An arginine projects from a helix of the target, a Reprolysin-like protein of metallo-peptidase family M12B, with lysines and aromatic side chains nearby. An 84-residue minibinder is placed against this site. All structures here are models, so every effect on binding is a prediction rather than a measurement.

Target: MITKYDPKIYPLKLYVAVGDDQWGKIYRKFTQHNHDPIDIYKDEIKGCDGMTILVREKSTNNLGVLIWLSNDGIGVKTIAHESAHFVCNVFDYCDIAMGYQNGQDEHFAYLLGWCVECVMDSVTKYLKNNNYED

Starting binder: RKFIIKAHKKLDEEFLEEAVALYESVDDGDLDAVADAIYDIAFDYSIPISFVDDDGGYFYFDDDDDVDDIKELIELLIKAYENQ

Here is the predicted structure of the unmutated complex.
């Protein structure tokens, strides 16, 4: 299952895919930002806990950021790591500056927290579906 | 519009069996499940799939999927096995 989230004030959507079996759906629903097919294959994700990539949703032509988590990558470290990449992709796309002092990181911290909540929502749905199907 | 595929790996008999089974099931079926299965094969065998219109523009597979487009894509996969 791939879930779409809208940060509302930023022009990039967030897409979250949880599970090793989601890559067919990712390929079907998304291209790279330049409309080329996604070129990340089974051999290249072997041993990966998660990925954050810039994508284009085929059905809407919307630009966004996809976070994928492997089954082994479900955890606070990986979620935080990939969520930071999401925020960096958004800020890079929007040419948004940040700093370290005097609240200059607050917009980063808020968007990061929102992204983590979205990823946790997707993880919760994934775990519920697999528990009921087993 | 047309699909373009390029296989980077040697395709085995399991690949062909999966593609033929999908081709035989298309008319019975859940087109979303068949489409997902095609892209699962592409992931497993490192096959990029592009979808391009006659003018060289990009069309998106999801917007106007039909049985004929799905059959065409499966036929291209089978041809990739046969021509390697």
């Amino acid at each position: 299952m791939i879930t779409k989230y809208d940060p509302k004030i930023y022009p990039l959507k967030l897409y979250v895919a949880v599970g090793d079996d989601q890559w067919g759906k990712i390929y079907r629903k998304f291209t790279q930002h330049n409309h080329d097919p996604i070129d990340i294959y089974k051999d290249e994700i072997k041993g990966c806990d998660g990925m954050t990539i810039l994508v284009r949703e085929k059905s809407t032509n919307n630009l966004g950021v996809l976070i994928w988590l492997s089954n082994d990558g479900i955890g606070v470290k990986t979620i935080a790591h990939e969520s930071a990449h999401f925020v960096c992709n958004v800020f890079d796309y929007c040419d948004i500056a940040m700093g370290y002092q005097n609240g200059q990181d607050e917009h980063f911290a808020y968007l990061l927290g929102w992204c983590v909540e979205c990823v946790m929502d997707s993880v919760t749905k994934y775990l519920k579906n697999n528990n009921y199907e087993d | 519009r047309k699909f373009i595929i390029k296989a980077h790996k040697k395709l085995d008999e399991e690949f062909l069996e999966e593609a033929v089974a999908l081709y035989e099931s298309v008319d019975d079926g859940d087109l979303d499940a068949v489409a997902d299965a095609i892209y699962d094969i592409a992931f497993d065998y490192s096959i990029p799939i592009s979808f391009v219109d006659d003018d060289g523009g990009y069309f998106y597979f999801d917007d106007d999927d039909d049985v004929d487009d799905i059959k065409e894509l499966i036929e291209l996969l089978i041809k990739a096995y046969e021509n390697q």

The binder's second helix sets Asp32, Asp36 and Asp44 against the target's basic residues, while its Tyr39 and Phe43 meet the target's Tyr27. Each design is compared with the parent sequence, the best so far.

## Positions 35 and 63

Are Ala35→Pro and Asp63→Glu worth making? Probably not; binding is predicted to fall. Ala35 rests on the target's Arg28, while loop residue Asp63 has no steady partner. The variant finds no reliable pose. Proline may disturb the second helix, though the swaps are not tested apart.

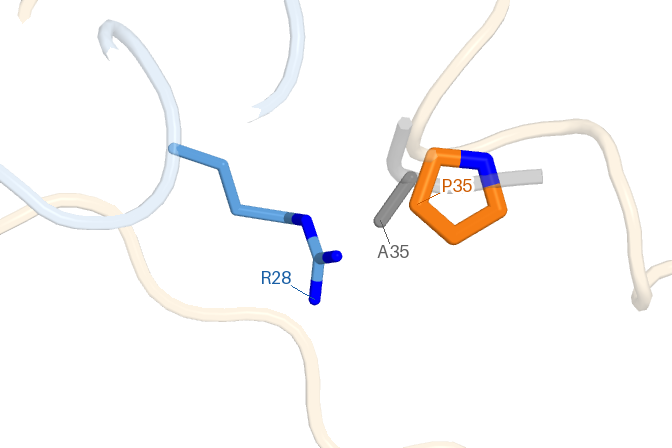
Ala35→Pro beside the target's Arg28, with the old side chain gray, the new one orange and the target blue. The close-ups each come from a single predicted structure, whose polar contacts are dashed; the description keeps to bonds found in a majority of the models.

## Positions 32 and 43

Is the design with Asp32→Glu and Phe43→Asp predicted to bind more weakly or more strongly? Much more weakly, most likely. Asp32 forms a salt bridge with the target's Arg28, and Phe43 nestles among the target's Trp23, Tyr27, Tyr41, Lys42 and Ile45. The modelled pose becomes uncertain, plausibly because a small charged group suits that largely nonpolar patch poorly.

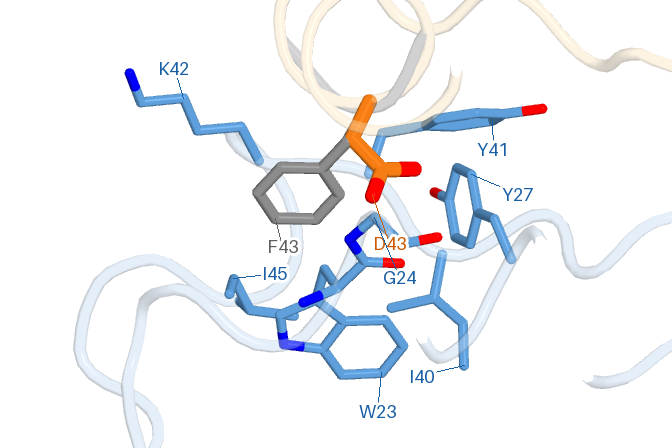
Phe43→Asp, overlaid on the earlier pose, near the target's Trp23, Tyr27 and Ile45.

## Positions 9 and 44

Are Lys9→Leu and Asp44→Glu likely to make the binder stickier? Yes, it is predicted to be far stickier. Loop position 9 gives up its salt bridge to the target's Asp43. Glu44 keeps the bridge to the target's Lys42 and now also packs against it, perhaps thanks to its extra methylene. The binder's His8 gains packing and a hydrogen bond with the target's Tyr41. Both swaps enter the parent sequence.

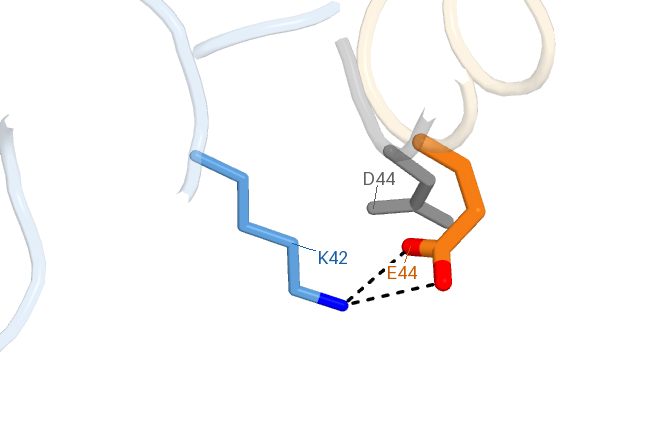
Asp44→Glu beside the target's Lys42.

## Positions 43 and 46

Do Phe43→Pro and Ser46→Asn pay off? Probably not; a large loss of binding is predicted. Phe43 covers the nonpolar patch, and Ser46, in the following loop, touches the target's Tyr41. No dependable pose emerges. Proline removes the aromatic ring and may also bend the helix.

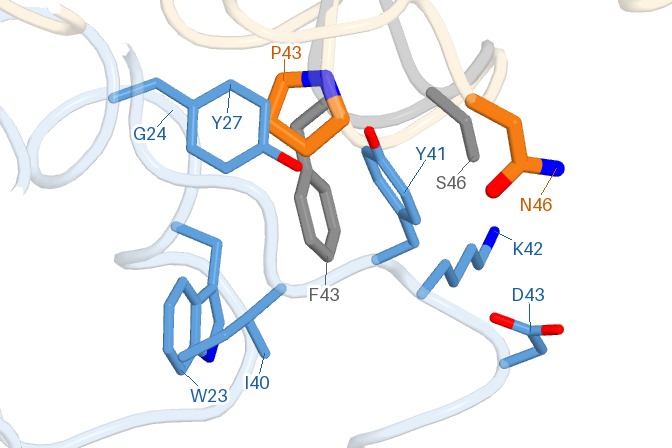
Phe43→Pro and Ser46→Asn, overlaid on the earlier pose, near the target's Trp23, Tyr27 and Tyr41.

## Positions 36 and 60

Is Asp36→Arg with Tyr60→Trp expected to weaken or strengthen binding? Most likely it weakens it greatly. Asp36 pairs with the target's Lys25 and Arg28, while loop residue Tyr60 lies on the target's Lys58 and Ser59. The variant cannot be placed with confidence. Repulsion between Arg36 and those positive neighbors is a plausible cause, though the bulkier tryptophan may contribute.

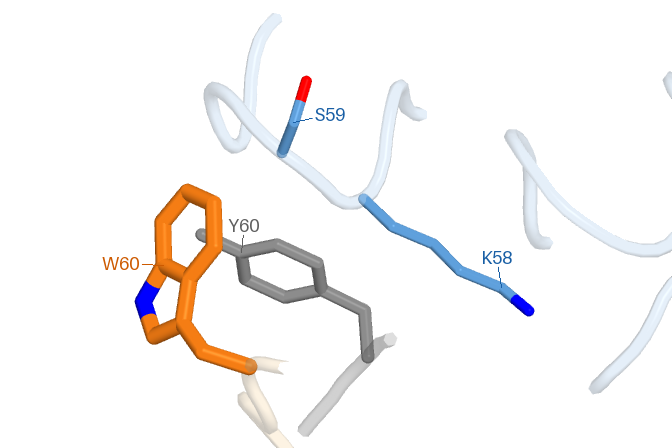
Tyr60→Trp, overlaid on the earlier pose, near the target's Lys58 and Ser59.

## Positions 40 and 43

Should Asp40→Lys and Phe43→Leu make the binder stickier? No, it is expected to be far less sticky. Asp40 only grazes the target's Gly24, whereas Phe43 packs broadly. The model settles on no convincing arrangement. Leucine may cover the patch less well than a ring, and lysine brings positive charge toward an already basic helix.

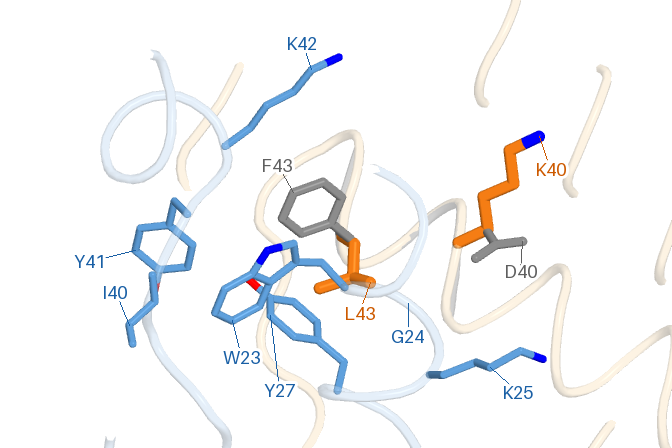
Phe43→Leu and Asp40→Lys, overlaid on the earlier pose, near the target's Trp23, Gly24, Lys25 and Tyr27.

## Positions 32 and 60

Is Asp32→Glu with Tyr60→Val worthwhile? Probably not; predicted binding drops sharply. Glu32 still touches the target's Arg28 but lacks the salt bridge and backbone hydrogen bond that Asp32 makes. Val60 keeps the target's Ser59 and loses Lys58. The binder's Glu44 also loses its salt bridge, suggesting that the disturbance spreads along the helix.

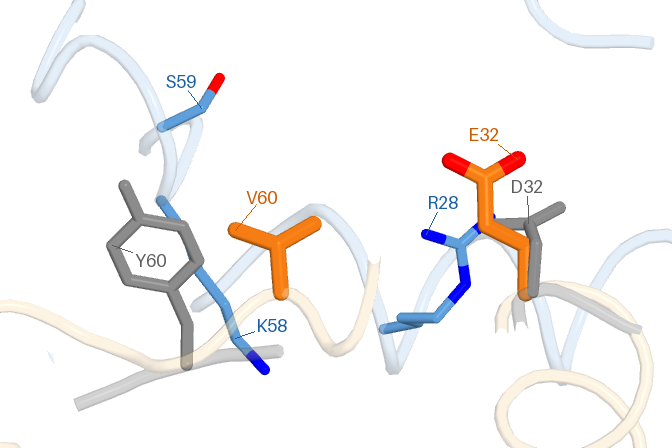
Tyr60→Val and Asp32→Glu near the target's Arg28, Lys58 and Ser59, with the old binder overlaid on the new pose.

## Positions 35 and 46

Is the design with Ala35→Leu and Ser46→Gly expected to bind more weakly or more strongly? More strongly, most likely. Ala35 now scarcely reaches the target's Arg28, whereas Leu35 packs against it, plausibly using the arginine's hydrocarbon stem. Gly46 only brushes the target's Tyr27 and Tyr41, giving up serine's packing on Tyr41. Credit cannot be divided, and both swaps are kept.

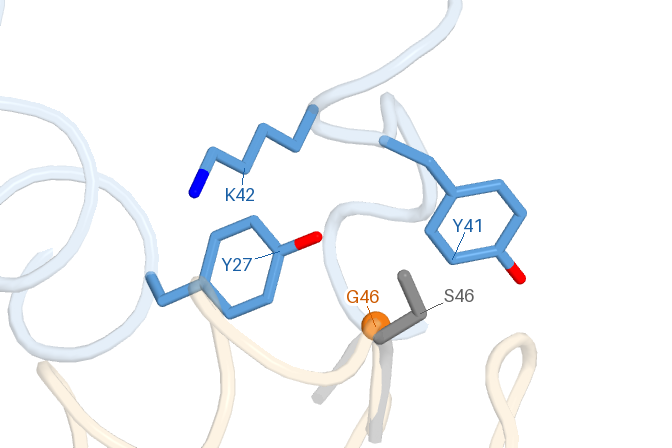
Ser46→Gly near the target's Tyr27, Tyr41 and Lys42.

## Positions 59 and 60

Are Phe59→Ala and Tyr60→Val likely to add stickiness? Yes, the binder is predicted to be stickier. Loop position 59 has no steady partner either way. Tyr60 packs on the target's Thr31 and Lys58, while Val60 just skims Lys58. The contacts do not explain the gain, but it suggests that valine alone does not account for the earlier loss alongside Glu32. Both swaps carry forward.

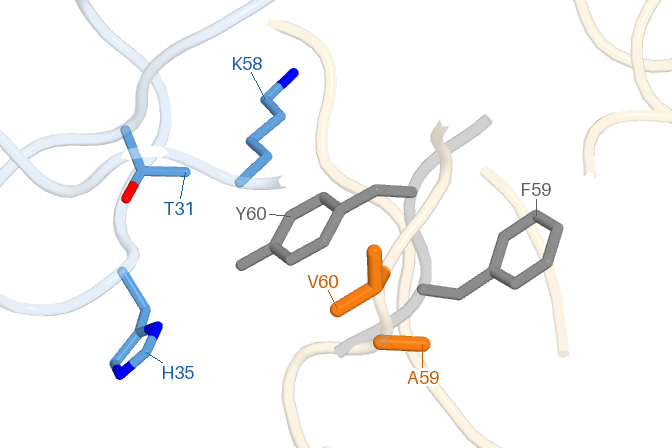
Tyr60→Val and Phe59→Ala near the target's Thr31, His35 and Lys58.

## Positions 21 and 42

Are Ala21→Glu and Ala42→Ser worth making? Probably not; binding is expected to fall steeply. Position 21, in the first helix, stays clear of the target. Ser42 packs on the target's Tyr27, which alanine only grazes, but the binder's Asp36 loses the target's Lys25. Serine favors helices less than alanine and may unsettle this one.

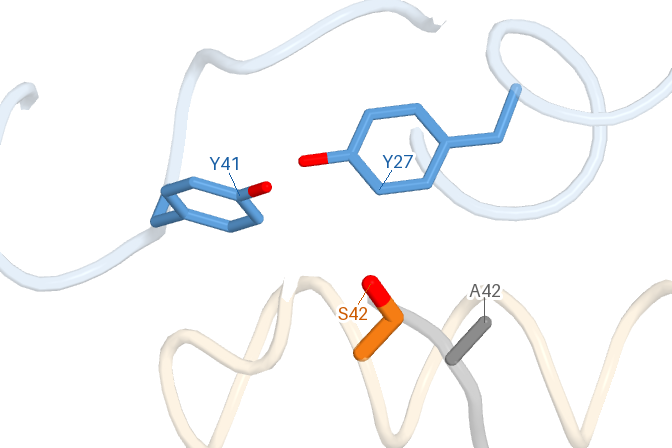
Ala42→Ser near the target's Tyr27 and Tyr41.

## Positions 9 and 50

Is the design with Leu9→Lys and Ser50→Met predicted to bind more weakly or more strongly? Far more weakly, most likely. Lys9 gains a glancing contact with the target's Tyr41. Met50, on a strand, packs on the target's Pro37, which serine hardly reaches. However, the binder's Glu44 loses its salt bridge and its Pro48 leaves Tyr41, so the added bulk may displace useful contacts.

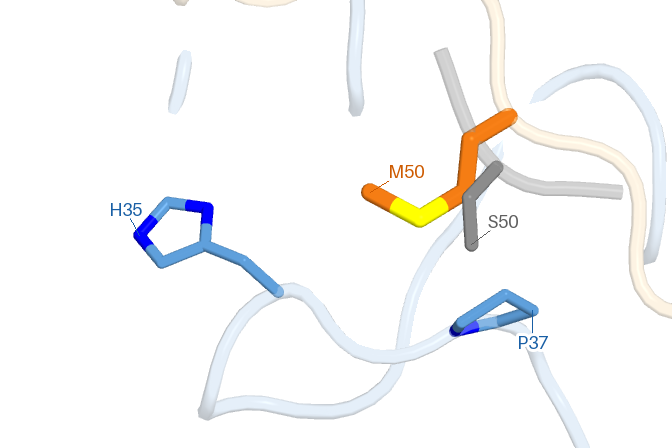
Ser50→Met near the target's His35 and Pro37.

## Positions 36 and 42

Will Asp36→Thr and Ala42→Ser make the binder stickier? No, it is predicted to be much less sticky. Neutral Thr36 packs on the target's Gly24 and Lys25 but cannot replace the salt bridges to Lys25 and Arg28. Ser42 lightly touches the target's Tyr27 and Tyr41. Lost charge pairing is a reasonable explanation, though serine may share responsibility.

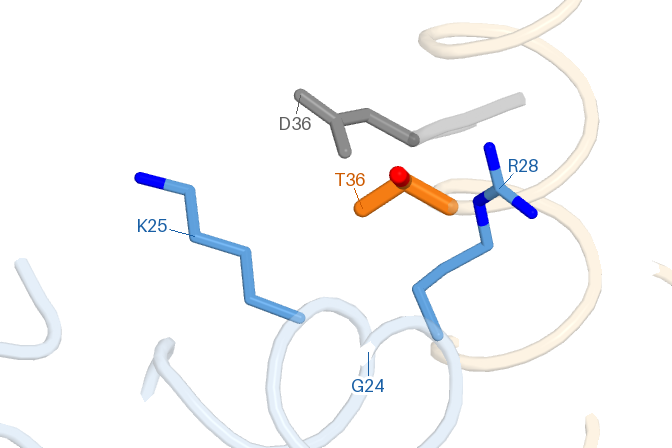
Asp36→Thr near the target's Gly24, Lys25 and Arg28.

## Positions 9 and 12

Is Leu9→Lys with Asp12→Ser worth it? Probably, yes; a gain in binding is predicted. Neither loop position holds a steady target contact before or after, so the effect seems indirect. The binder's Ala42 now packs on the target's Tyr27, and its Tyr58 hydrogen-bonds to the backbone of the target's Lys58. Both swaps are kept. Lysine's return makes Met50 the likelier source of the earlier loss.

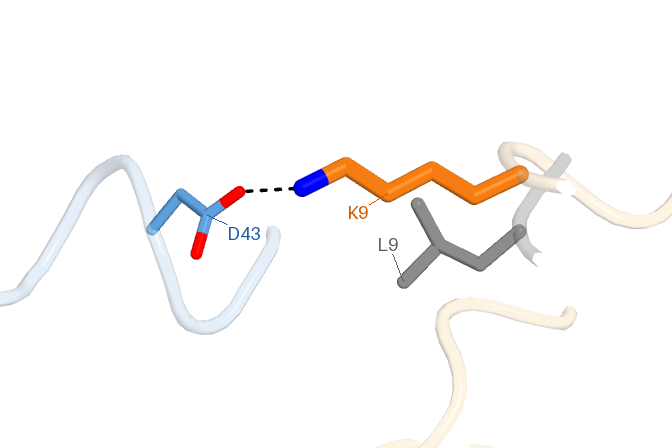
Leu9→Lys near the target's Asp43.

## Positions 1 and 58

Is Arg1→Leu with Tyr58→Pro expected to weaken or strengthen binding? Most likely it weakens it considerably. Position 1 stays off the interface. Pro58 preserves packing on the target's His35 but, lacking tyrosine's hydroxyl, loses the hydrogen bond to the target's Lys58 backbone. Its rigid ring may also reshape the loop.

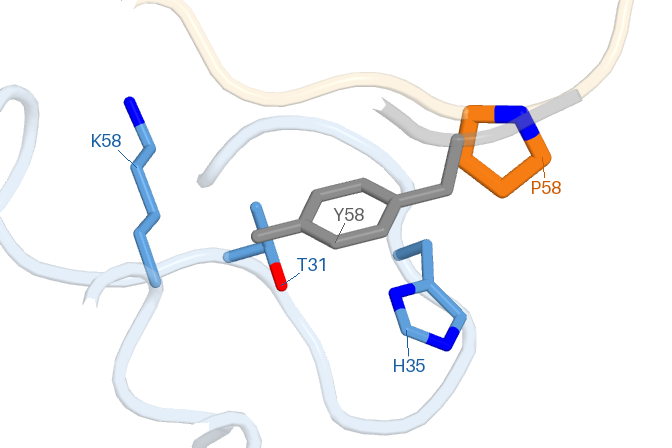
Tyr58→Pro near the target's Thr31, His35 and Lys58.

## Positions 32 and 42

Are Asp32→Glu and Ala42→Ser likely to add stickiness? No, the binder is expected to be far less sticky. Glu32 retains the salt bridge to the target's Arg28 but not the backbone hydrogen bond. Ser42 meets the target's Tyr27 as alanine does. The binder's Asp36 and Glu44 lose the target's Lys25 and Lys42, respectively, hinting that the helix sits differently.

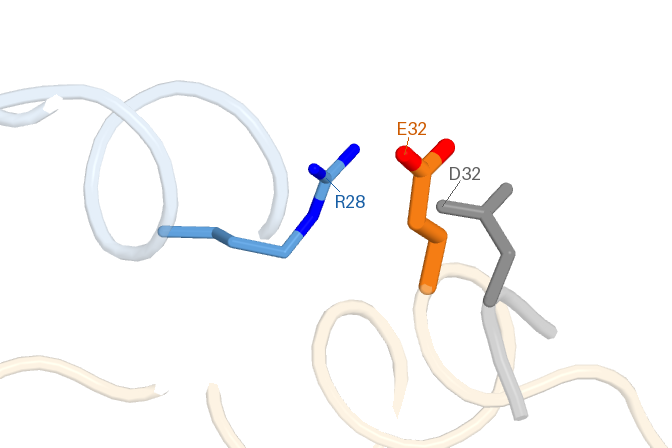
Asp32→Glu beside the target's Arg28.

## Positions 32 and 62

Does Asp32→Glu with Asp62→Ala pay off? Probably not; a large fall in binding is predicted. Loop position 62 has no steady partner before or after. Glu32 again pairs with the target's Arg28 without the backbone hydrogen bond, and the binder's Asp36 loses the target's Lys25. Glutamate may simply be too long here, although it is never tested alone.

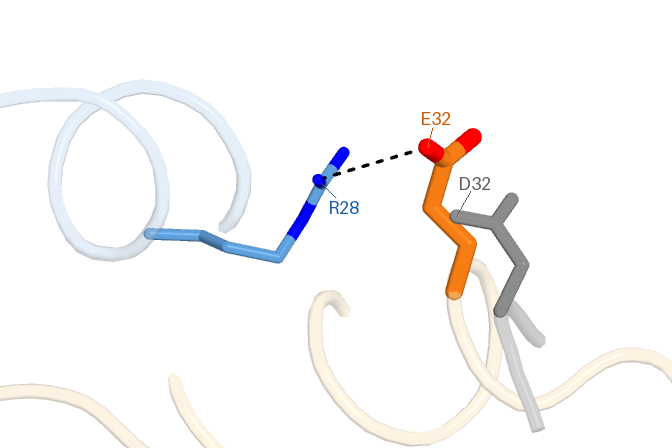
Asp32→Glu next to the target's Arg28.

## The best design

The best design is the one made by Leu9→Lys and Asp12→Ser: RKFIIKAHKKLSEEFLEEAVALYESVDDGDLDAVLDAIYDIAFEYGIPISFVDDDGGYAVFDDDDDVDDIKELIELLIKAYENQ

It differs from the start by Asp12→Ser, Ala35→Leu, Asp44→Glu, Ser46→Gly, Phe59→Ala and Tyr60→Val. It is predicted to bind far better, through a confidently modelled interface.

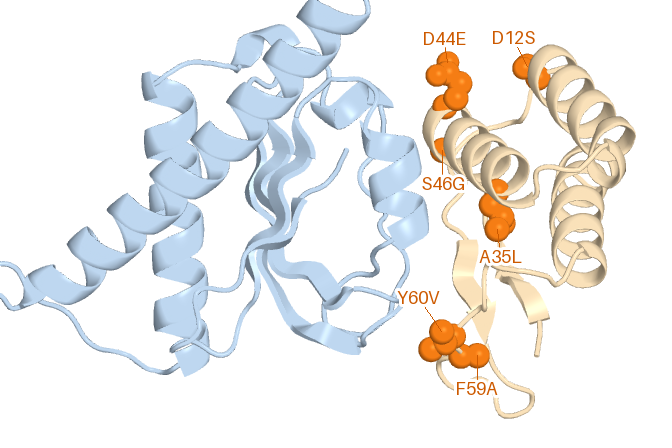
The final complex, with the target pale blue, the binder pale orange and side chains that differ from the start as orange spheres.

## What this target wants

With the caution that every swap comes paired, the predictions favor an acidic helix with a nonpolar center. On the binder, they favor short aspartates at 32 and 36 for the target's Arg28 and Lys25, leucine at 35 against Arg28, and the longer glutamate at 44 for Lys42. Phe43 covers the target's Trp23, Tyr27 and Ile45, with the binder's Tyr39 and Ala42 also meeting Tyr27. At the edges, the binder's His8 and Pro48 rest on the target's Tyr41, and its Tyr58 supplies a ring and hydroxyl for the target's His35 and Lys58.

The predictions disfavor designs with proline or added positive charge in the binding helix, a replacement for Phe43, glutamate at 32, threonine at 36, serine at 42, methionine at 50 or proline at 58. New packing tends not to help when the helix's salt bridges are lost along the way.